Q: What surface does the binder cover on this target, the FilR1 middle domain-containing protein from Haloplanus?

A: It covers a patch of helices and loops where exposed nonpolar side chains lie among many aspartates. Every structure and binding effect described here is calculated, with none measured.

Q: Here is the target: MPDTALEYLAGSSVRPATLAAFREHGRLSLRNLDDRVSASRRTLKRTLTTMESRGWIRRVDGVYEFTALGDAIFDAYETFRDRERLAERVRPFLEHTPAEAFDLDIDALADANVVAPDDDPTAPVDRLMELRAEAARLREYAPFLLIDSVRQLAARVDNGQSAPDVTLVLETGRPGGTTPEYRERFETLASAPSVDICRYPDGVPFAFGVADGHAFIGAADLDGMPCALLEGDSPELVAWVERTLDDYLDAAKPLTPE

And here is the starting minibinder: DKKKHKKIVKKLLKKLQKYADRGLFSKDIYLFIRLIVRYLLKNGIISSVEIRIEPFTDGDDDWDRLYLRLRINDDDDDDTVSFDLTYRRDDD

The two are predicted to dock like this:
Amino acid sequence: MPDTALEYLAGSSVRPATLAAFREHGRLSLRNLDDRVSASRRTLKRTLTTMESRGWIRRVDGVYEFTALGDAIFDAYETFRDRERLAERVRPFLEHTPAEAFDLDIDALADANVVAPDDDPTAPVDRLMELRAEAARLREYAPFLLIDSVRQLAARVDNGQSAPDVTLVLETGRPGGTTPEYRERFETLASAPSVDICRYPDGVPFAFGVADGHAFIGAADLDGMPCALLEGDSPELVAWVERTLDDYLDAAKPLTPE
Amino acid sequence: DKKKHKKIVKKLLKKLQKYADRGLFSKDIYLFIRLIVRYLLKNGIISSVEIRIEPFTDGDDDWDRLYLRLRINDDDDDDTVSFDLTYRRDDD
Repeated sequence: MPDTALEYLAGSSVRPATLAAFREHGRLSLRNLDDRVSASRRTLKRTLTTMESRGWIRRVDGVYEFTALGDAIFDAYETFRDRERLAERVRPFLEHTPAEAFDLDIDALADANVVAPDDDPTAPVDRLMELRAEAARLREYAPFLLIDSVRQLAARVDNGQSAPDVTLVLETGRPGGTTPEYRERFETLASAPSVDICRYPDGVPFAFGVADGHAFIGAADLDGMPCALLEGDSPELVAWVERTLDDYLDAAKPLTPE
Repeated sequence: DKKKHKKIVKKLLKKLQKYADRGLFSKDIYLFIRLIVRYLLKNGIISSVEIRIEPFTDGDDDWDRLYLRLRINDDDDDDTVSFDLTYRRDDD
């Protein structure tokens, strides 16, 4: 015999379906329940008997009435189930992120998307490059920028009228490239009045930031290789990323020649 | 399925060539190679990889020629896919 409500409700799909019917209707006879829940009449009778003995429903003149206890129990079960489904949906991000590094309530991720390397191992990096290329306003930490991003941003700041507003925090002492083209493009970008670049030591191995009110957070495996990109627009997620960036900016050093 | 595995390998190597055609230098190429190779190994699509880098000089420039040889994971035959590219070395 299950000791807890959780064990009991998890043991059969009939059980949470019965409580859902009671939440919707408040009072149900066995006949009413038989019409709404797919199970044998014998199974429904046993379910009603057990739920009555647990105090989740009570019998009044041949009809069962939903109690406040039953409602509280079902709410707790549904909350657990909803949060579990959410965690599984964003698993590629969460399982590579230390628990202490991500103190945002998981419900803030309800509308978020995760780009994972299912059948395309470069997909998280590709998505990040798309976000950079399209942003009118970009605030980001990255260890370094690939030349594609430097090219795209530098061309846009040269175009004046479509110049993006860019705040970049790059890893201290990690050069992005040494070719003459990279240096020239990066100098163009760094000299633009709409662009602020600074350095931060010991950052994360993949990027995070906000592009036009759209937050993104990269996850890397234990070898430091990009393996997921979480992205979304929820105000709670955006605010969390902005605060984390502000912490980096507060500790960052200006980009100085000497 | 050997045919599916070989198609996946060729698709990803074509993607790597596209990155190289954008003018990426050695650090960028190595990131994408590591991502692709680790994916192929972890998913059992290839059984092994051989990487060889041959430095050379042409004119005033230093170059690397990178070779990849990927063994397709197959029950019947050992099949390989070879890939190479040449890029200017980004010395530190």

How do they meet?

A: Mainly through the binder's first two helices and the loop between them. Residues numbered above 100 are the target's, and the rest are the binder's. Each mutant is compared with the parent, the best design so far.

Q: What does D28S do?

A: Predicted affinity is essentially unchanged, so the parent stays. D28, in the second helix, rests against the target's L146. The smaller serine only grazes L146 and I147, while the binder's F25 picks up contact with I147.

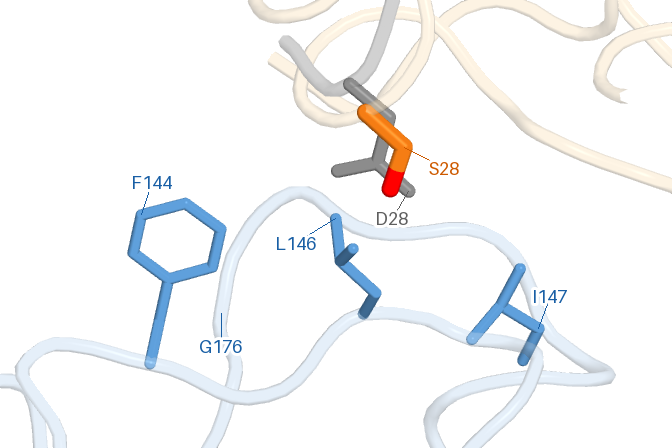
D28S near target L146 and I147, with the old side chain gray, the new one orange and target residues blue. These views use one predicted model apiece and draw its polar contacts as dashes; the text follows the consensus of the predictions, so the two can differ.

Q: And K15G?

A: It is predicted to bind more weakly and is dropped. K15, in the first helix, forms salt bridges with the target's D120 and D126 and a hydrogen bond to T122. Glycine offers none of these and tends to destabilize helices. The mutant has no reliable placement on the target.

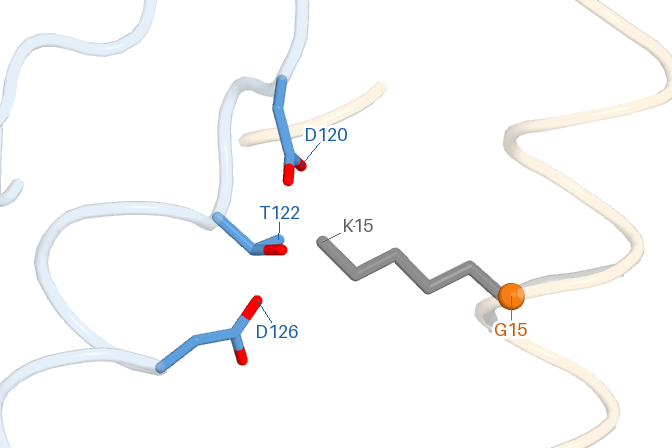
K15G on the parent's pose, near target D120, T122 and D126.

Q: What about R38K?

A: Predicted affinity increases, making this the new parent. Lysine keeps the second helix's salt bridges to the target's D221 and D223 but gives up arginine's contact with M225. The binder's Y19 also settles against T122. The slimmer cation may fit these acids better, though the contacts do not clearly explain the gain.

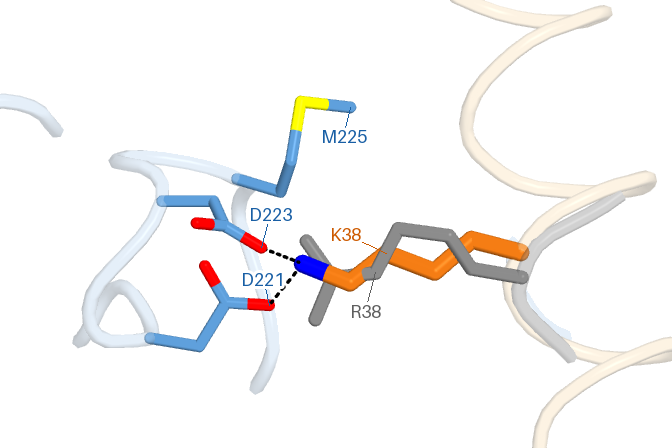
R38K beside target D221, D223 and M225.

Q: How does I36F/K38Q fare?

A: It comes out far behind in the prediction, with no dependable pose, so K38 stays. Glutamine cannot form salt bridges with D221 and D223, and phenylalanine adds bulk where I36 just brushes the target's P121 and T122. Either could be responsible.

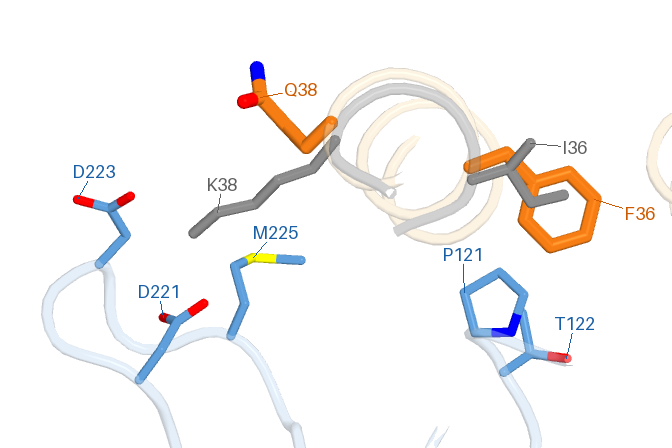
I36F/K38Q on the parent's pose, near target P121, T122, D221 and D223.

Q: What happens with D28W/R34Y/Y39N?

A: The set is expected to hurt badly and is discarded. In the parent's second helix, D28 touches L146 and hydrogen-bonds to the backbone of I147, R34 lies against M225, and Y39 covers the target's D118, D119 and P121. The mutant's placement is uncertain, so crowding at 28 and the lost ring at 39 are only possible causes.

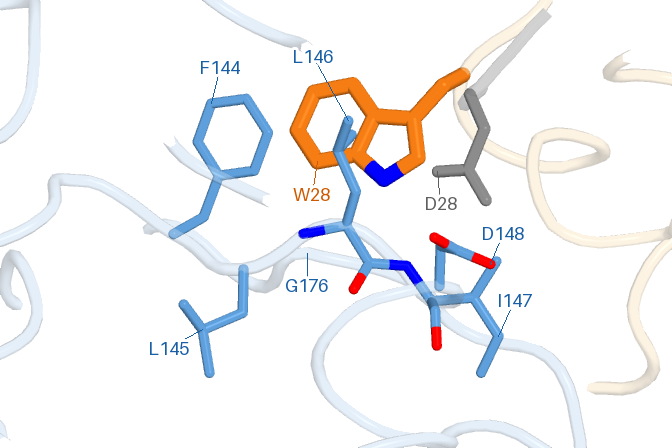
D28W on the parent's pose, near target L146, I147 and D148.

Q: And Y30D/F32I/Y39W?

A: The prediction is about level, and the parent is retained. W39 extends along the target's loop to P117, adding a backbone hydrogen bond there. I32 keeps T122 but loses phenylalanine's reach to V125 and L146, and the binder's Y19 lets go of T122. Neither residue at 30 makes lasting contact. Gains and losses may cancel.

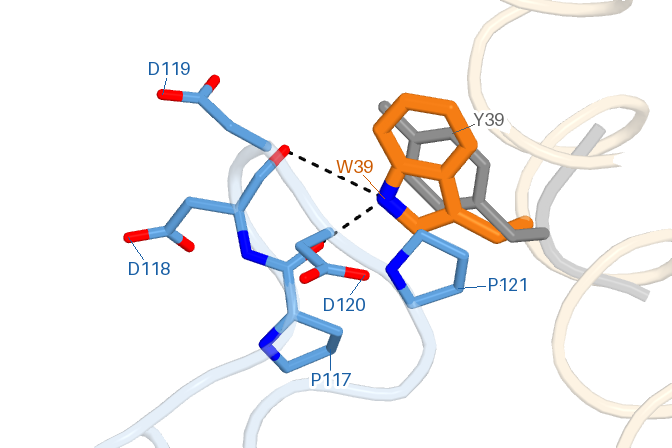
Y39W beside the target loop from P117 to P121.

Q: What does L12N/F25K do?

A: Predicted affinity decreases sharply, and neither change is kept. L12, in the first helix, sits against the target's P121, and the loop residue F25 against T179 and E181. Making both polar plausibly strips away useful packing, although the model offers no trustworthy pose to confirm it.

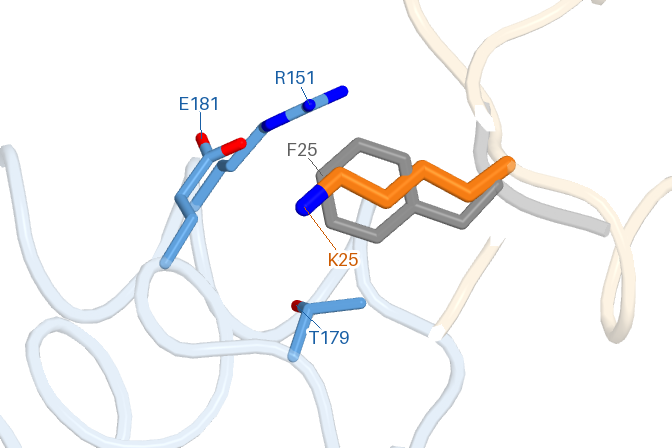
F25K on the parent's pose, near target R151, T179 and E181.

Q: What about L12F/R22F/F25Y?

A: This mutant is predicted to bind much more weakly and is set aside, its pose unresolved. Phenylalanine at 22 forfeits the first helix's salt bridge to the target's D148. The larger side chains at 12 and 25 might also fit poorly against P121 and T179, but the effects cannot be separated.

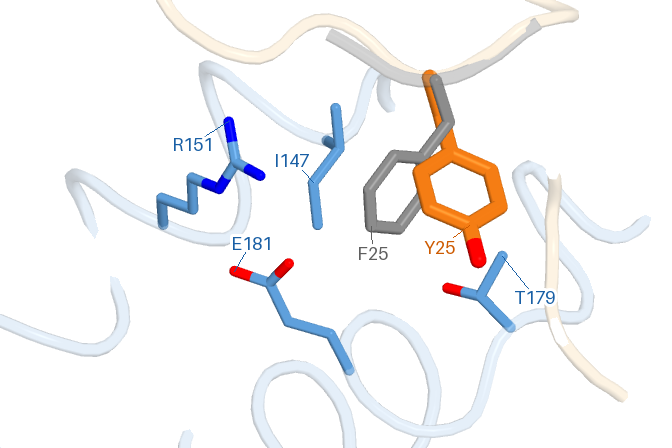
F25Y on the parent's pose, near target I147, T179 and E181.

Q: How does F32Y/Y39W do?

A: It comes out far ahead in the prediction and becomes the parent. W39 spreads over the target's P117, D119 and P121, its hydrogen bond going to the backbone of P117 in place of D118. Y32 holds T122 and V125, though not L146, and the binder's D90 gains a backbone hydrogen bond to T178.

Broad rings suit exposed prolines. Since W39 also appears in the level mutant with I32 and D30, its value may depend on a ring at 32, but neither change is tested alone.

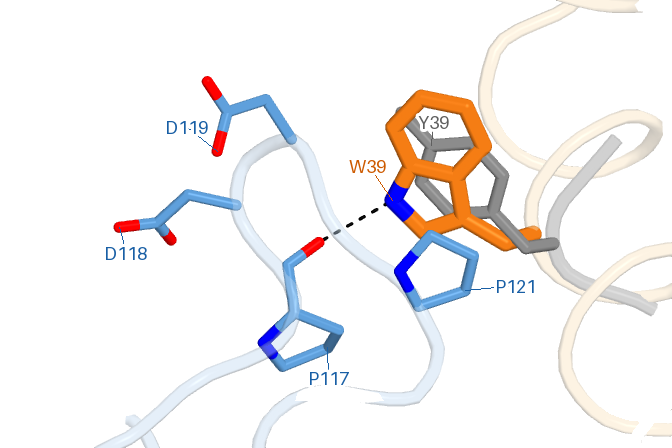
Y39W beside target P117, D118, D119 and P121.

Q: And K27H/D28M/W39R?

A: Predicted affinity decreases steeply, so the parent stands. The changes replace K27, which hydrogen-bonds to the target's P175 backbone, D28 beside L146, and the tryptophan over P117 and P121. Arginine might seem suited to that acidic loop, but it probably covers prolines less well. With no credible pose, the cause stays open.

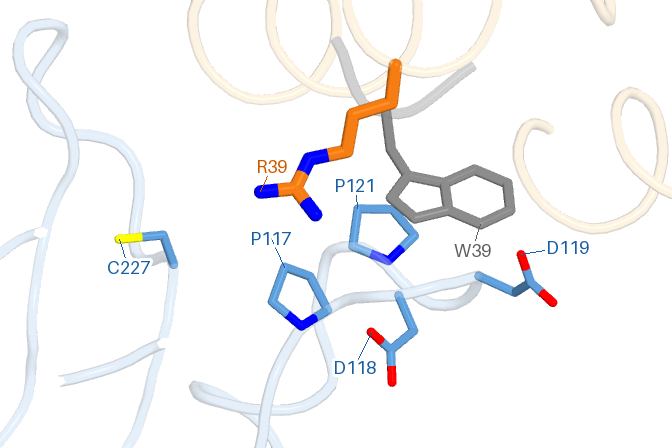
W39R on the parent's pose, near target P117, D118, D119 and P121.

Q: What happens with K27R/R88P?

A: The pair is expected to hurt and is not adopted. R27 preserves the hydrogen bond to P175. Proline, in the binder's third strand, removes R88's salt bridge to the target's E181, along with a like-charge approach to R151. The nearby D90 also loses its bond to T178, so a disturbed strand is a reasonable suspect.

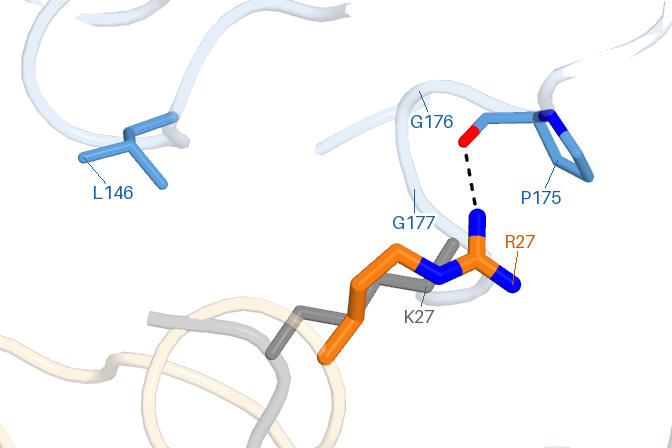
K27R beside target L146, P175, G176 and G177.

Q: What about L35I/D62P/R89K?

A: It comes out behind in the prediction, leaving the parent in place. In the second helix, I35 keeps T122 and trades the target's M225 for P121 and P226. Position 62 makes no persistent contact, and either residue at 89 only skims T179. D90 again loses its bond to T178, and a proline in the second strand could strain the fold, but no single cause is established.

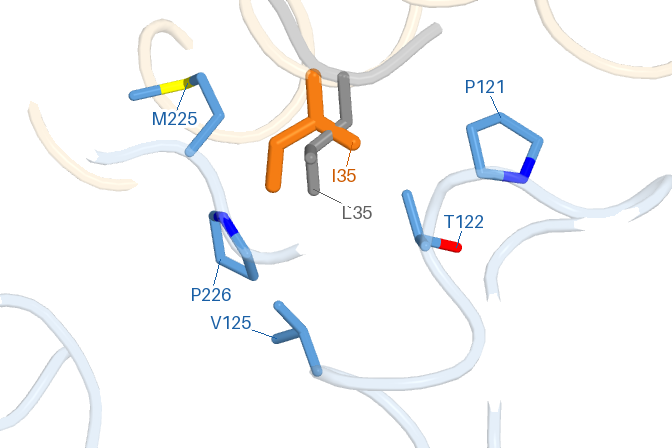
L35I among target P121, T122, M225 and P226.

Q: And L31Y/L35I?

A: Predicted affinity hardly moves, and the parent stays. Where L31 meets only the target's L146, tyrosine also reaches V125, F144 and P226, while I35 shifts as before. However, the binder's K38 loses D221, K27 loses P175 and L24 loses D148. The added packing seems to come at the expense of other contacts.

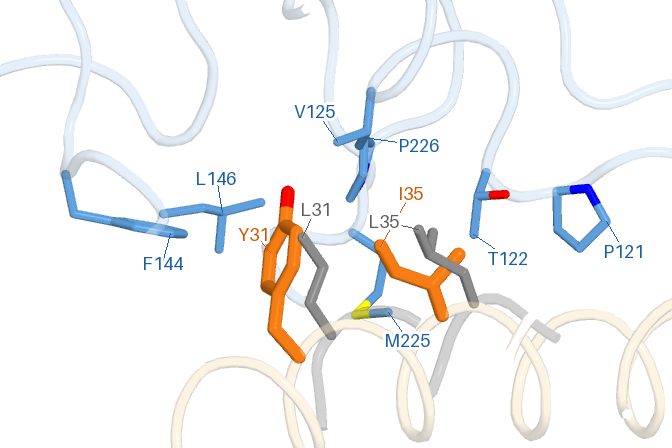
L31Y/L35I among target P121, V125, F144, L146 and P226.

Q: How does G23A/Y32L/W39N fare?

A: Much weaker binding is predicted, with no settled pose, and it is dropped. The rings over the target's T122, V125, P117 and P121 give way to smaller side chains, probably leaving that surface poorly covered. Alanine may also distort the loop where G23's backbone hydrogen-bonds to the target's R151.

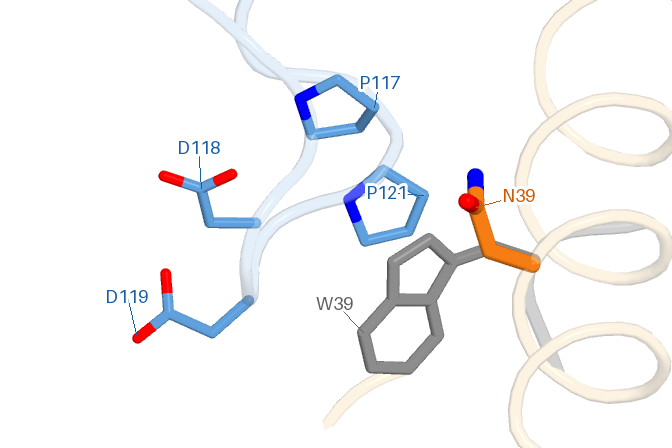
W39N on the parent's pose, near target P117, D119 and P121.

Q: What does L24Y/K27R/L35I do?

A: It is predicted to bind more tightly and takes over as parent. In the loop, Y24 keeps leucine's contact with the target's D148, adds a hydrogen bond to it and reaches I147. R27 leaves P175 to lie against F144 and Y182, hydrogen-bonding to the backbone of L145. I35 sits on P121 and P226. The binder's F25 gains T178 and Y182, while Y19 releases T122.

K27R and L35I both appear in mutants that bring no predicted gain, so Y24 may be what makes the difference, alone or by helping them fit.

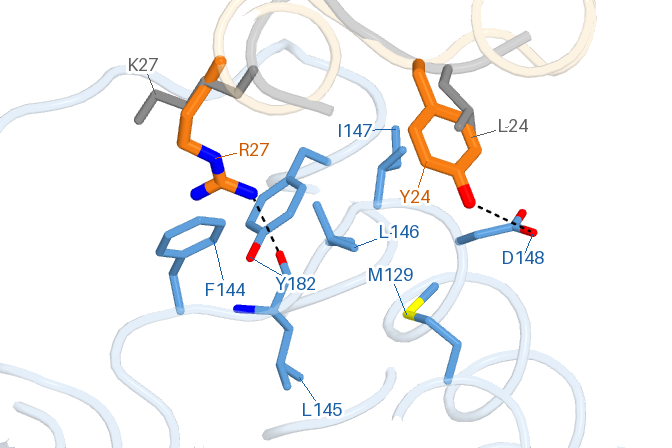
L24Y/K27R near target F144, L145, I147, D148 and Y182.

Q: And L31Y/Y32E/D91E?

A: It falls far behind in the prediction, lacks a convincing pose and is discarded. Glutamate at 32 puts a charge where tyrosine covers the target's T122, V125 and L146, a likely penalty. E91 may upset the binder's tail, where D91 pairs with the T178 backbone and forms a salt bridge with R183. L31 makes only glancing contact, and tyrosine there is tolerated in an earlier parent.

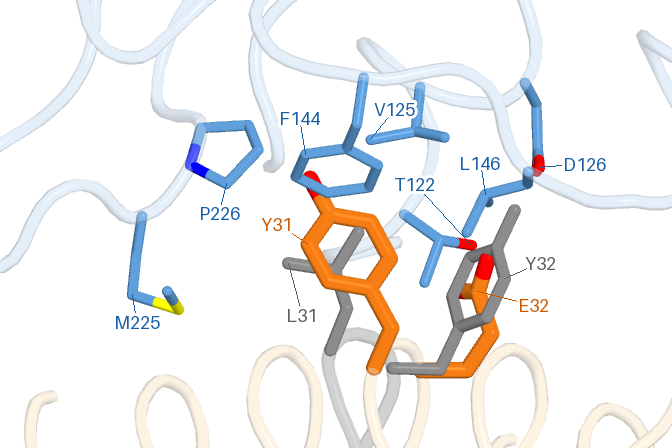
L31Y/Y32E on the parent's pose, near target T122, V125, F144 and L146.

Q: Which design is best overall?

A: The one carrying L24Y/K27R/F32Y/L35I/R38K/Y39W, which comes out far ahead of the start in the prediction, with a confidently modelled interface.

Its sequence is: DKKKHKKIVKKLLKKLQKYADRGYFSRDIYLYIRIIVKWLLKNGIISSVEIRIEPFTDGDDDWDRLYLRLRINDDDDDDTVSFDLTYRRDDD

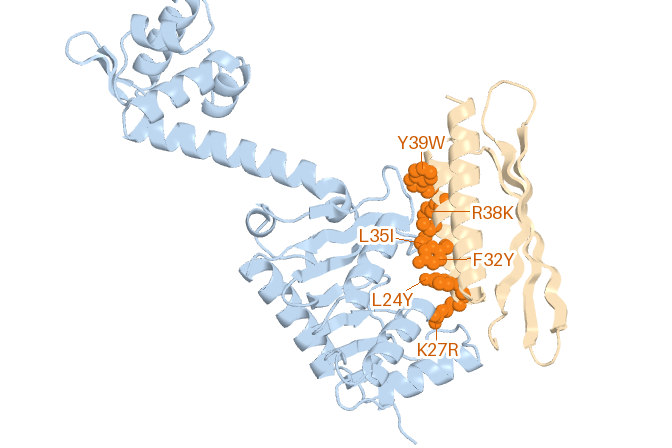
The whole final complex, with the target pale blue, the binder pale orange and side chains that differ from the start as orange spheres.

Q: What does this target want from a binder?

A: The predictions favor positive charges facing its aspartates: K15 at D120 and D126, R22 at D148, and lysine over arginine at 38 for D221 and D223. They favor rings at 32, over T122, V125 and L146, and at 39, over P117 and P121, with Y32 and W39 the best pairing tried. L12 and I35 supply aliphatic packing on the target's prolines.

Around the binder's loop, the favored design has Y24 bonding to D148, F25 and R27 against Y182, and a small polar residue at 28. Its tail holds T178 through D90 and D91.

The predictions argue against removing K15 and, less certainly because the changes come in groups, against neutralizing 22 or 38, losing the rings at 25, 32 or 39, adding bulk at 28, or putting proline in the strands.